The starting design is an antibody Fv that sits across helices, strands and loops of a DNA-binding transcriptional regulator of the ArsR family from Sphingomonadaceae.

Target sequence: MKNEMIAVVDRASAFLKALSGRSRFLLLCHLLDGEKSVGELARLTEARDTAVSQQLALLRREGMVAARRDGQMIFYTLASEEARQMLEAMYDLFYKQDAAEVQQVQEAIPA

Starting design: VH: EVTLKESGPALVKPTQTLTLTCTFSGFSKSSYFVPFGWIRQPPGKALEWLANIGRFDSKRYNPSLKNRLTISKDTSKNQVVLTMTNMDPVDTATYYCARKYSTRFFVWGQGTMVTVSS VL: DIQMTQSPSSLSASVGDRVTITCLASEDIPFYPAWYQQKPGKAPKLLIYATDKLQSGVPSRFSGSGSGTDYTLTISSLQPEDFATYYCQQGLRYPWTFGGGTKVEIK

Folding the sequences together gives this model.
């Protein structure tokens, strides 16, 4: 029980650290919509390809994203269910100012 | 609350360009960041994904329809538009627009049937 | 491309039966599968997303499970309104793909 709790805390702490960088968080938000190439992510975040690649390498090391090759292009996807759930929850919390947007993402309401 | 309705021609001749409009309602101006997709279904056949338009206007197309598809969003008219060039009888299908959240389609329009024939 | 193979392509069952529909992906797609119901002449309706998450407003007799390449939609007690075709879908990689569908008919 003690060791199990420590492992959960350590895993959660590492996860939050990976999410806390503005550039990494923005990349993950875009990947929530579906897979994207490095070039596509660079354009969407208005960053250089090399900077995006460096951030994606960090996220991949943490198990947050996965890469695949398709010809000369490399595509990234979310690889962590915890990341997906957290990103959806964070979106709800910070983008809830639009009632229609909030309704789109809300879970079933208890009776 | 949020509703989607596809509109466009019911009949298109081969080689013509199809333009389909998805009109949505129940949104505020923040609909600019709302993701959508287009999916089609030939009569009696399975669903086929066509295109997505994501947050911040990111776009992705089914590569099997290479260079034939264009998706765009006009928030001033509350519309998502799909254009498909060089129509062929095999493109006869019901076309759906849908609200996308993450990697799923959670609200669908009623669909519009498009027949491609001489 | 990720192929989604559904089985069976059709089935007949009685009201009250437990119905199981399977979807086999050509590659691992953890967390990504969704399930849709489509009644004749109607648009598809989302039932399950992220493998096992129930969409708002969907009856609890519907459930999803699976891992890796193997995924299952279960209807615990089939009702008359569950006559429909069911599709699985993956959104891990483009092109997004649907299964071929499973038509559920009531005896």
């Amino acid at each position: 029980m003690k060791n199990e709790m420590i492992a959960v805390v350590d895993r959660a702490s590492a996860f939050l650290k990976a999410l806390s960088g503005r550039s990494r968080f923005l990349l993950l938000c875009h990947l929530l919509d579906g897979e994207k190439s490095v070039g596509e992510l660079a354009r969407l975040t208005e960053a250089r390809d090399t900077a995006v690649s460096q951030q994606l390498a960090l996220l991949r090391r943490e198990g947050m994203v996965a890469a695949r090759r398709d010809g000369q292009m490399i595509f990234y996807t979310l690889a962590s269910e915890e990341a997906r759930q957290m990103l959806e929850a964070m979106y709800d919390l910070f983008y809830k100012q639009d009632a229609a947007e909030v309704q789109q993402v809300q879970e079933a309401i208890p009776a | 609350e949020v509703t989607l309705k596809e509109s466009g021609p019911a009949l298109v001749k081969p080689t013509q360009t199809l333009t389909l409009t998805c009109t949505f309602s129940g949104f505020s101006k923040s609909s600019y960041f709302v993701p959508f997709g287009w999916i089609r279904q030939p009569p009696g056949k399975a669903l086929e994904w066509l295109a997505n338009i994501g947050r911040f206007d990111s776009k992705r197309y089914n590569p099997s329809l290479k260079n034939r598809l264009t998706i765009s969003k006009d928030t001033s008219k509350n519309q998502v538009v799909l254009t498909m060039t060089n129509m062929d009888p095999v493109d006869t299908a019901t076309y759906y627009c849908a609200r996308k959240y993450s990697t799923r389609f959670f609200v669908w329009g009623q669909g519009t049937m498009v027949t491609v024939s001489s | 491309d990720i192929q989604m193979t559904q089985s069976p392509s059709s089935l007949s069952a009685s009201v009250g039966d437990r119905v199981t529909i399977t979807c086999l992906a050509s590659e691992d797609i953890p967390f990504y599968p969704a399930w849709y119901q489509q009644k004749p002449g109607k648009a598809p309706k989302l039932l399950i997303y992220a493998t096992d998450k129930l969409q708002s407003g969907v009856p609890s007799r519907f459930s999803g499970s699976g891992s890796g390449t193997d995924y299952t939609l279960t209807i615990s007690s089939l009702q008359p309104e569950d006559f429909a075709t069911y599709y699985c879908q993956q959104g891990l990689r483009y092109p997004w793909t649907f299964g071929g569908g499973t038509k559920v008919e009531i005896k």

All structures and binding outcomes here are computed rather than measured. Numbering is sequential along each chain.

Heavy-chain R55 and K100 form salt bridges with target D33, while heavy-chain R60 and R104 pair with target E40 and E88, respectively. Light-chain CDR-L1 lies along target L78 to E81, and CDR-L3 meets target E35, R68 and T77. Each step mutates the parent sequence, meaning the best design so far.

## Step 1

For predicted binding, heavy-chain Y32F/S102F with light-chain L92T is very harmful. In the parent sequence, heavy-chain S102 hydrogen-bonds to the target L32 backbone, light-chain L92 rests on target T77, and heavy-chain Y32 has no stable contact. The variant cannot be placed reliably, so the cause is unclear.

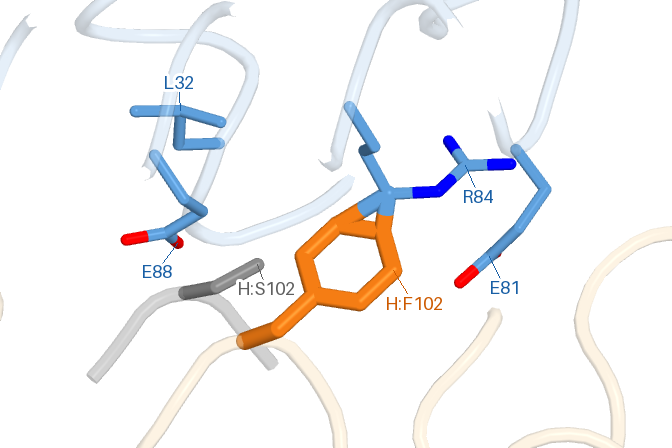
Heavy-chain S102F (old side chain gray, new orange) with target L32, E81, R84 and E88 (blue). Throughout, dashed lines are the polar contacts of just the one model drawn; the text follows the consensus of the predictions, so the two can differ.

## Step 2

Modelling heavy-chain S30D/Y32F with light-chain Y32R gives severely impaired binding. Only light-chain Y32 had a steady contact, a hydrogen bond to the target L78 backbone. No dependable pose emerges, but arginine may be a poor fit near target R84.

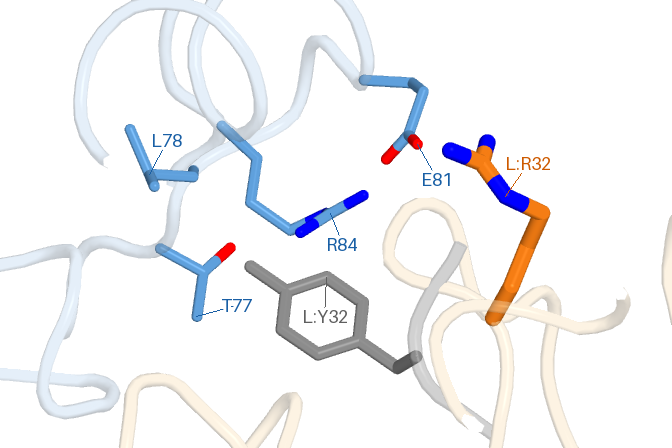
Light-chain Y32R, overlaid on the parent pose, with target T77, L78, E81 and R84.

## Step 3

The heavy-chain F27Y/S30D, light-chain Y32R variant is expected to lose much of its affinity. Its placement is uncertain. Neither heavy-chain position engaged the target, so suspicion again falls on replacing the light-chain tyrosine.

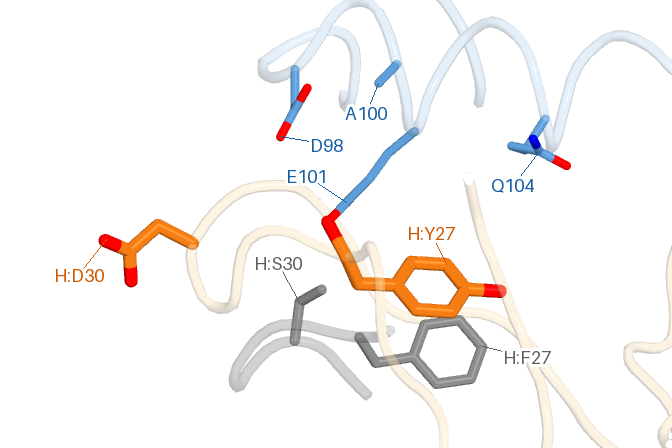
Heavy-chain F27Y/S30D with target D98, A100, E101 and Q104.

## Step 4

When heavy-chain S30I/Y101M and light-chain Y32W are applied, predicted binding weakens sharply. Methionine removes a ring that lay against target E88 and V105, and tryptophan lacks the hydroxyl that probably bonded to target L78. Without a trustworthy pose, either could be responsible.

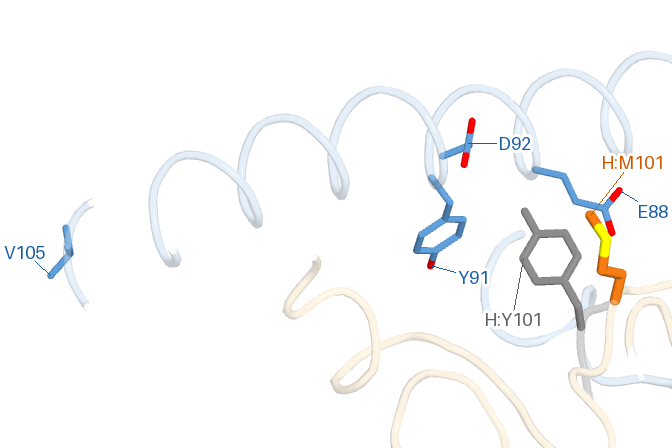
Heavy-chain Y101M with target E88, Y91, D92 and V105.

## Step 5

Light-chain Y32D/K53H/Y94Q has far lower computed affinity than the parent sequence. The tyrosines contacted target L78 and E35, while the lysine only grazed the helix around target E81. The pose is unresolved, though aspartate plausibly suits this acidic neighbourhood poorly.

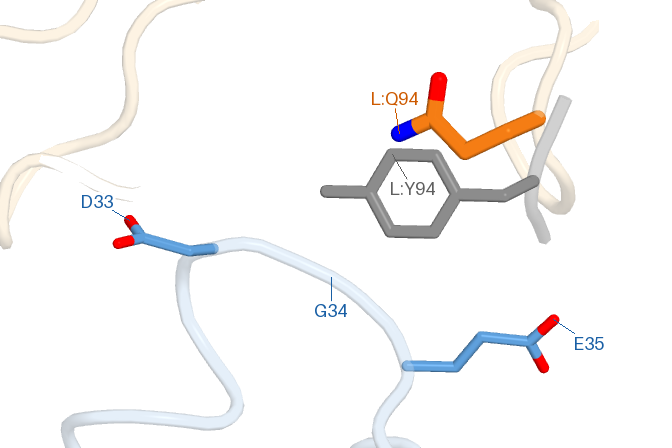
Light-chain Y94Q with target D33, G34 and E35.

## Step 6

For predicted binding, heavy-chain Y32F/S102F with light-chain P30L is beneficial, and the variant becomes the parent sequence. Heavy-chain F102 trades a backbone hydrogen bond for packing against target L32, E88 and Y91, while heavy-chain F32 stays unengaged. Light-chain L30 makes a new nonpolar contact with target A79. As the pose shifts, light-chain F31 gains target L78 and R84, and light-chain A50 also reaches target R84.

Step 1 had the same heavy-chain mutations, so the difference lies in adding light-chain L30, keeping light-chain L92, or both.

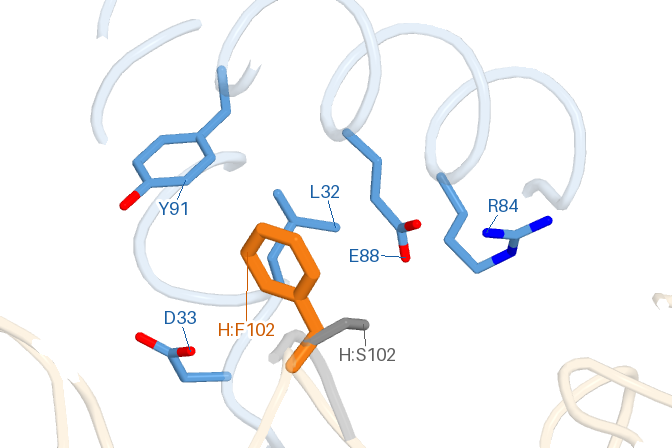
Heavy-chain S102F with target L32, D33, R84, E88 and Y91.

## Step 7

Modelling heavy-chain S58Q/Y101N with light-chain Y49D gives greatly impaired binding. Heavy-chain Q58 gains hydrogen bonds to target H30 and K36, and light-chain D49 pairs with target R84 but approaches the like-charged E81. Heavy-chain position 101 loses its bond to target D92, and heavy-chain F102 slides off target E88 and Y91. The new polar contacts apparently cannot compensate.

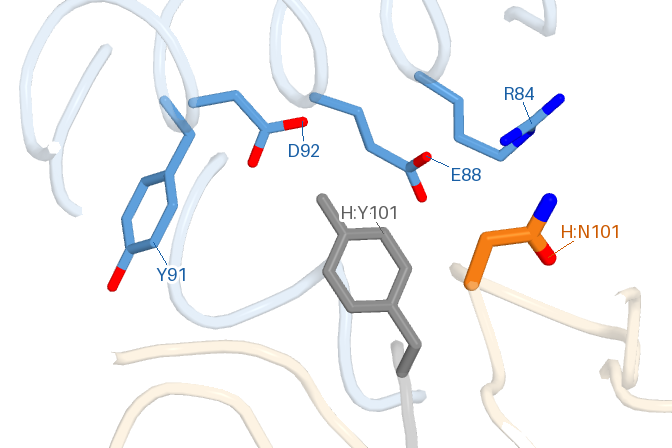
Heavy-chain Y101N with target R84, E88, Y91 and D92.

## Step 8

The heavy-chain T103K, light-chain F31H/Y49E variant is predicted to lose affinity heavily. Light-chain F31 covered target L78 to E81 and R84, whereas the other positions were peripheral. A smaller, more polar histidine may cover that patch poorly, although no reliable pose confirms this.

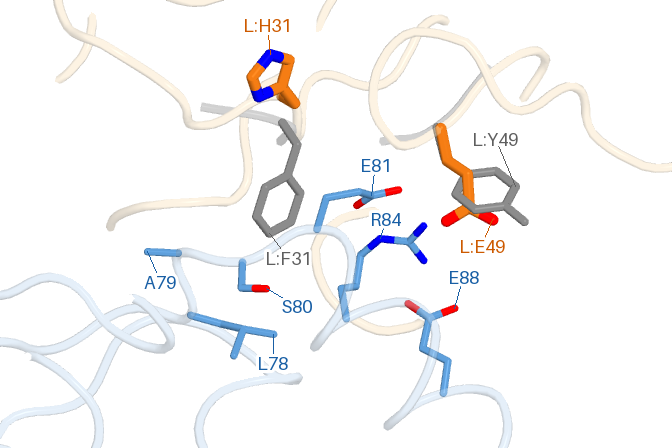
Light-chain F31H/Y49E, overlaid on the parent pose, with target L78 to E81, R84 and E88.

## Step 9

With heavy-chain R55S/R104A and light-chain K53N, binding is expected to weaken greatly. Heavy-chain R55 bonded to target Y91, while heavy-chain R104 and light-chain K53 formed salt bridges with target E88 and E81. The new geometry is uncertain, but removing positive charge probably spoils the match to this acidic surface.

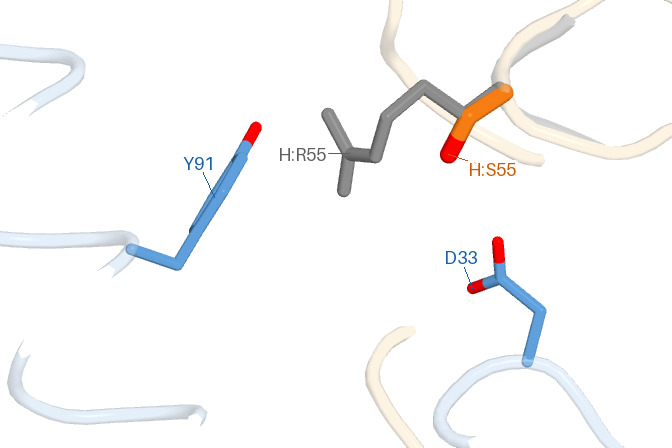
Heavy-chain R55S, overlaid on the parent pose, with target D33 and Y91.

## Step 10

Heavy-chain K29L/P35N with light-chain Y32N has lower predicted affinity than the parent sequence. Contacts at the mutated heavy-chain positions hardly change, but light-chain N32 loses the bond to target L78, probably because it is too short. Elsewhere, CDR-H1 gains target Y95, Q97 and E101, while some packing against target Y91 and R84 disappears.

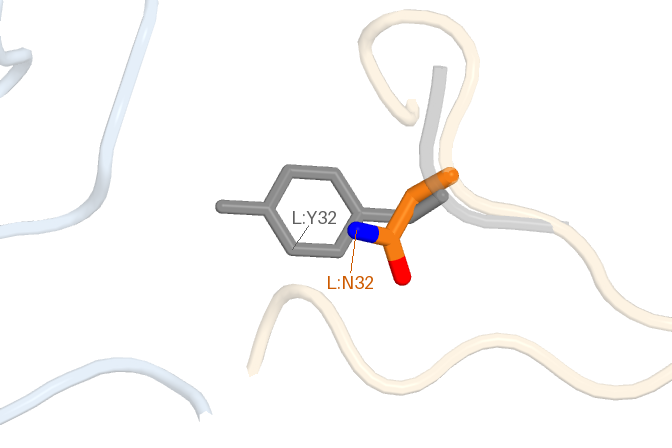
Light-chain Y32N, with the old binder overlaid on the new pose and no target residue close enough to draw.

## Step 11

Modelling heavy-chain F102Y/R104P with light-chain W96Y gives much poorer binding. No clear pose emerges. Proline cannot keep the salt bridge to target E88 and may distort CDR-H3. The other mutations add a hydroxyl near target L32 and shrink a ring that skimmed target D33.

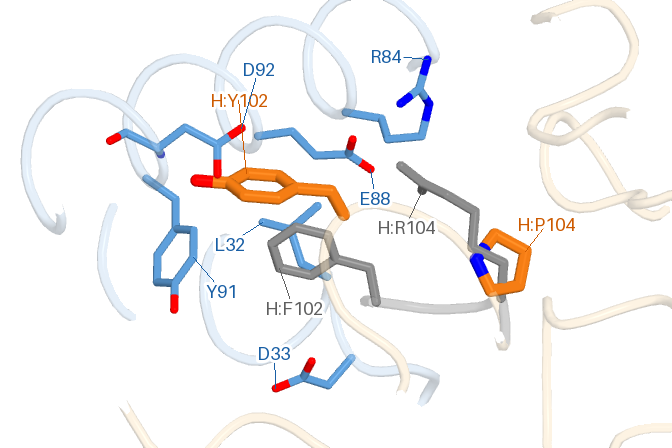
Heavy-chain F102Y/R104P, overlaid on the parent pose, with target L32, R84, E88 and Y91.

## Step 12

The heavy-chain K29T/R60I, light-chain Y32H variant is expected to suffer a large loss of affinity. Isoleucine cannot replace arginine's salt bridge to target E40, and histidine may fall short of the target L78 backbone. With the placement unresolved, both explanations are tentative.

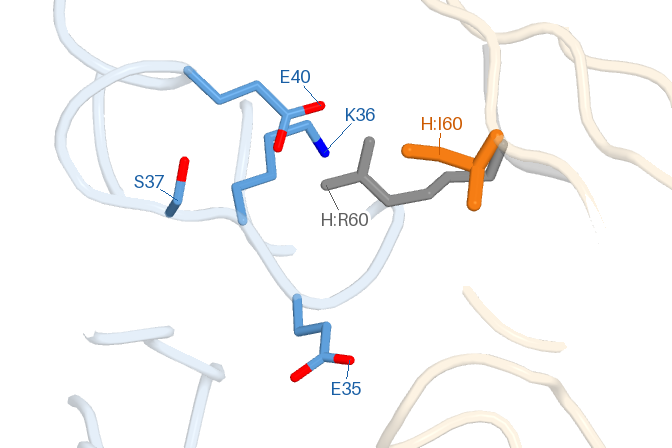
Heavy-chain R60I, overlaid on the parent pose, with target E35, K36, S37 and E40.

## Step 13

When heavy-chain F56L/F102I and light-chain F31H are applied, computed binding weakens drastically. The heavy-chain rings lay against target H30 and the L32, E88 and Y91 patch, and the light-chain ring covered the region around target A79. Losing these broad surfaces may matter, but the variant has no convincing pose.

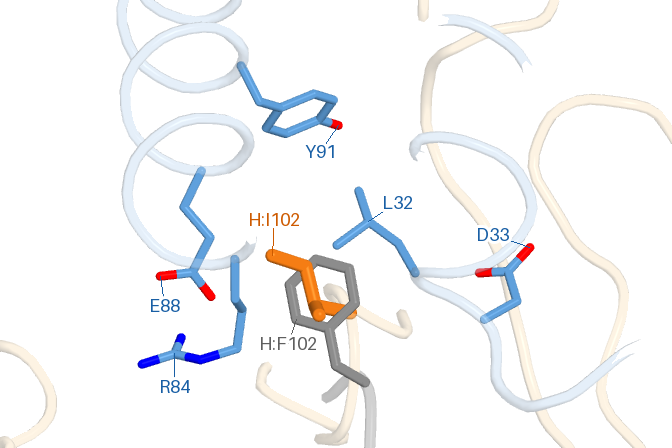
Heavy-chain F102I with target L32, D33, R84, E88 and Y91.

## Step 14

Heavy-chain S31Y/Y101N/T103Y has far lower modelled affinity than the parent sequence. Heavy-chain N101 bonds to target E88 instead of D92, heavy-chain Y103 engages target R84, and heavy-chain Y31 stays unengaged. The pose shifts, separating heavy-chain F102 from target Y91 and light-chain F31 and A50 from target R84. As in step 7, new bonds seem to cost established packing.

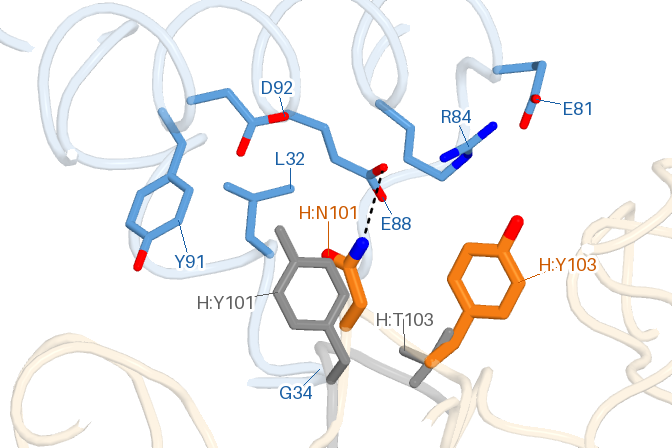
Heavy-chain Y101N/T103Y with target L32, R84, E88, Y91 and D92.

## Step 15

For predicted binding, heavy-chain F56D/S58I/F102S is beneficial, and the variant becomes the parent sequence. In a shifted pose, heavy-chain D56 gives up target H30 for a salt bridge to target K36 and contact with L44, despite the nearby negative charge of target D33. Heavy-chain I58 nestles against target K36, E40 and L44, where serine only brushed K36. The restored heavy-chain S102 hydrogen-bonds to the target L32 backbone and to E88.

Charge pairing beside nonpolar packing plausibly suits the target K36 and L44 patch, but no mutation is tested alone.

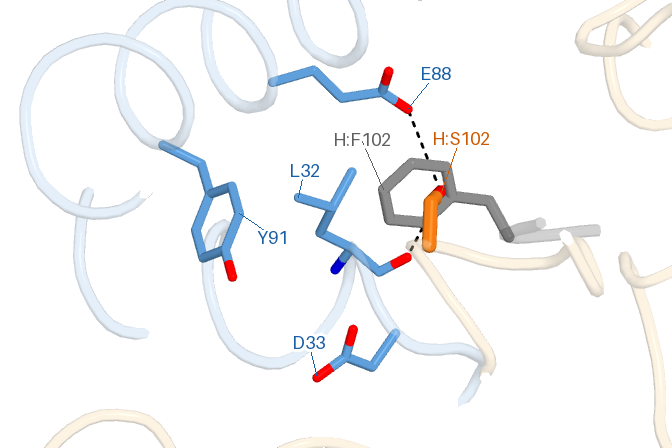
Heavy-chain F102S with target L32, D33, E88 and Y91.

## Step 16

Modelling heavy-chain I58P/R60N/R104K gives strongly impaired binding. Proline retains only target L44, asparagine loses target E35 and E40, and lysine loses target E88, hinting that charge alone cannot replace arginine's reach and geometry. The pose moves, and heavy-chain D56 also leaves target K36 and L44.

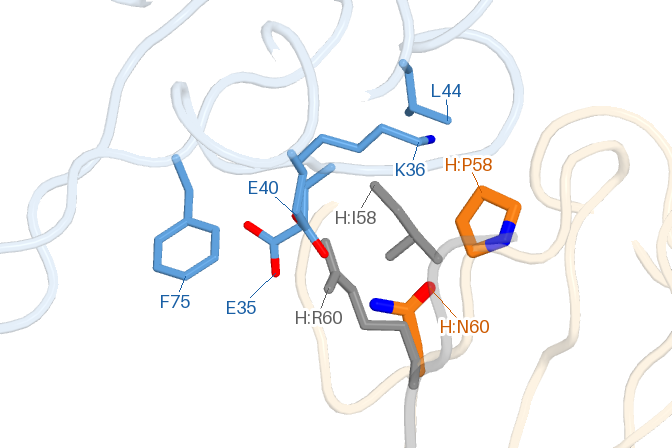
Heavy-chain I58P/R60N with target E35, K36, E40, L44 and F75.

## Step 17

The heavy-chain S102Y, light-chain R93D/Y94H variant is predicted to lose much of its affinity. Aspartate might relieve repulsion from target R68, but introduces a like charge near target E35, which both light-chain residues touched. Tyrosine may also crowd the serine's site at target L32. No reliable pose distinguishes these possibilities.

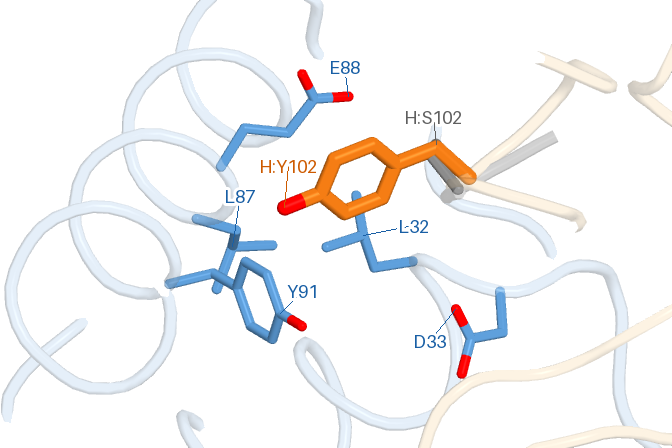
Heavy-chain S102Y, overlaid on the parent pose, with target L32, D33, L87, E88 and Y91.

## Step 18

With heavy-chain R55I/S102L and light-chain A50D, binding is expected to weaken severely. Heavy-chain I55 loses the salt bridge to target D33, and heavy-chain L102 exchanges hydrogen bonds for packing. Light-chain D50 pairs with target R84 but sits near the like-charged E88. The shifted pose also pulls heavy-chain D56 off target K36 and L44, so a loosened CDR-H2 may outweigh the gains.

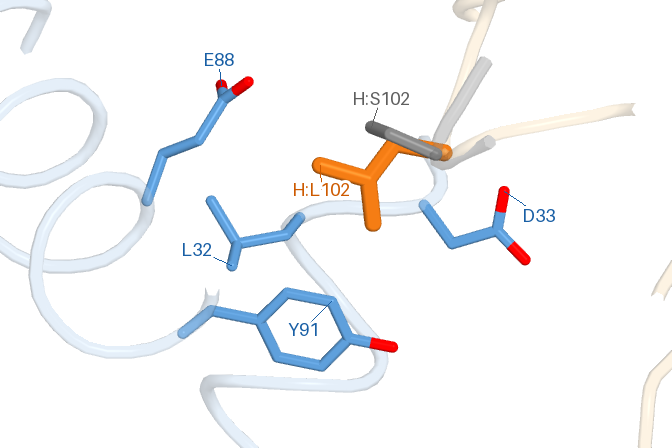
Heavy-chain S102L, with the old binder overlaid on the new pose, beside target L32, D33, E88 and Y91.

## The resulting design

The best design comes from step 15 and carries heavy-chain Y32F/F56D/S58I with light-chain P30L. Its predicted binding is far better than the starting design's, and its modelled interface is moderately confident.

Final sequence: VH: EVTLKESGPALVKPTQTLTLTCTFSGFSKSSFFVPFGWIRQPPGKALEWLANIGRDDIKRYNPSLKNRLTISKDTSKNQVVLTMTNMDPVDTATYYCARKYSTRFFVWGQGTMVTVSS VL: DIQMTQSPSSLSASVGDRVTITCLASEDILFYPAWYQQKPGKAPKLLIYATDKLQSGVPSRFSGSGSGTDYTLTISSLQPEDFATYYCQQGLRYPWTFGGGTKVEIK

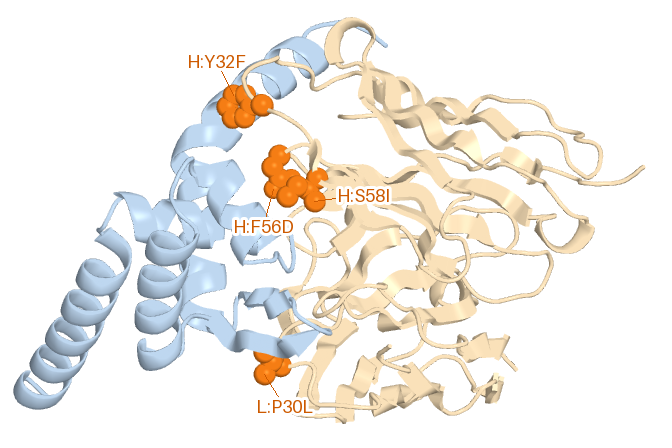
The final complex, with the target pale blue, the binder pale orange and side chains that differ from the start as orange spheres.

## What this target wants

The predictions favor positive side chains facing the target's acids: heavy-chain R55 and K100 at target D33, heavy-chain R60 at target E40, heavy-chain R104 at target E88, and light-chain K53 at target E81. Near target K36 and L44, they favor an acid beside a branched hydrophobic residue, as in heavy-chain D56 and I58.

Along target T77 to R84, they favor nonpolar light-chain L30, F31 and L92, with light-chain Y32 reaching the backbone. They also favor keeping light-chain Y94 at target E35 and heavy-chain Y101 at target E88, Y91 and D92. Both serine and phenylalanine at heavy-chain 102 appear in improved designs, with hydrogen-bonding serine in the best.

Because mutations come in groups, these preferences are inferences. On that basis, avoid removing the salt-bridging arginines, replacing light-chain F31, light-chain Y32 or heavy-chain Y101, and adding bonds to target R84 at the expense of existing contacts.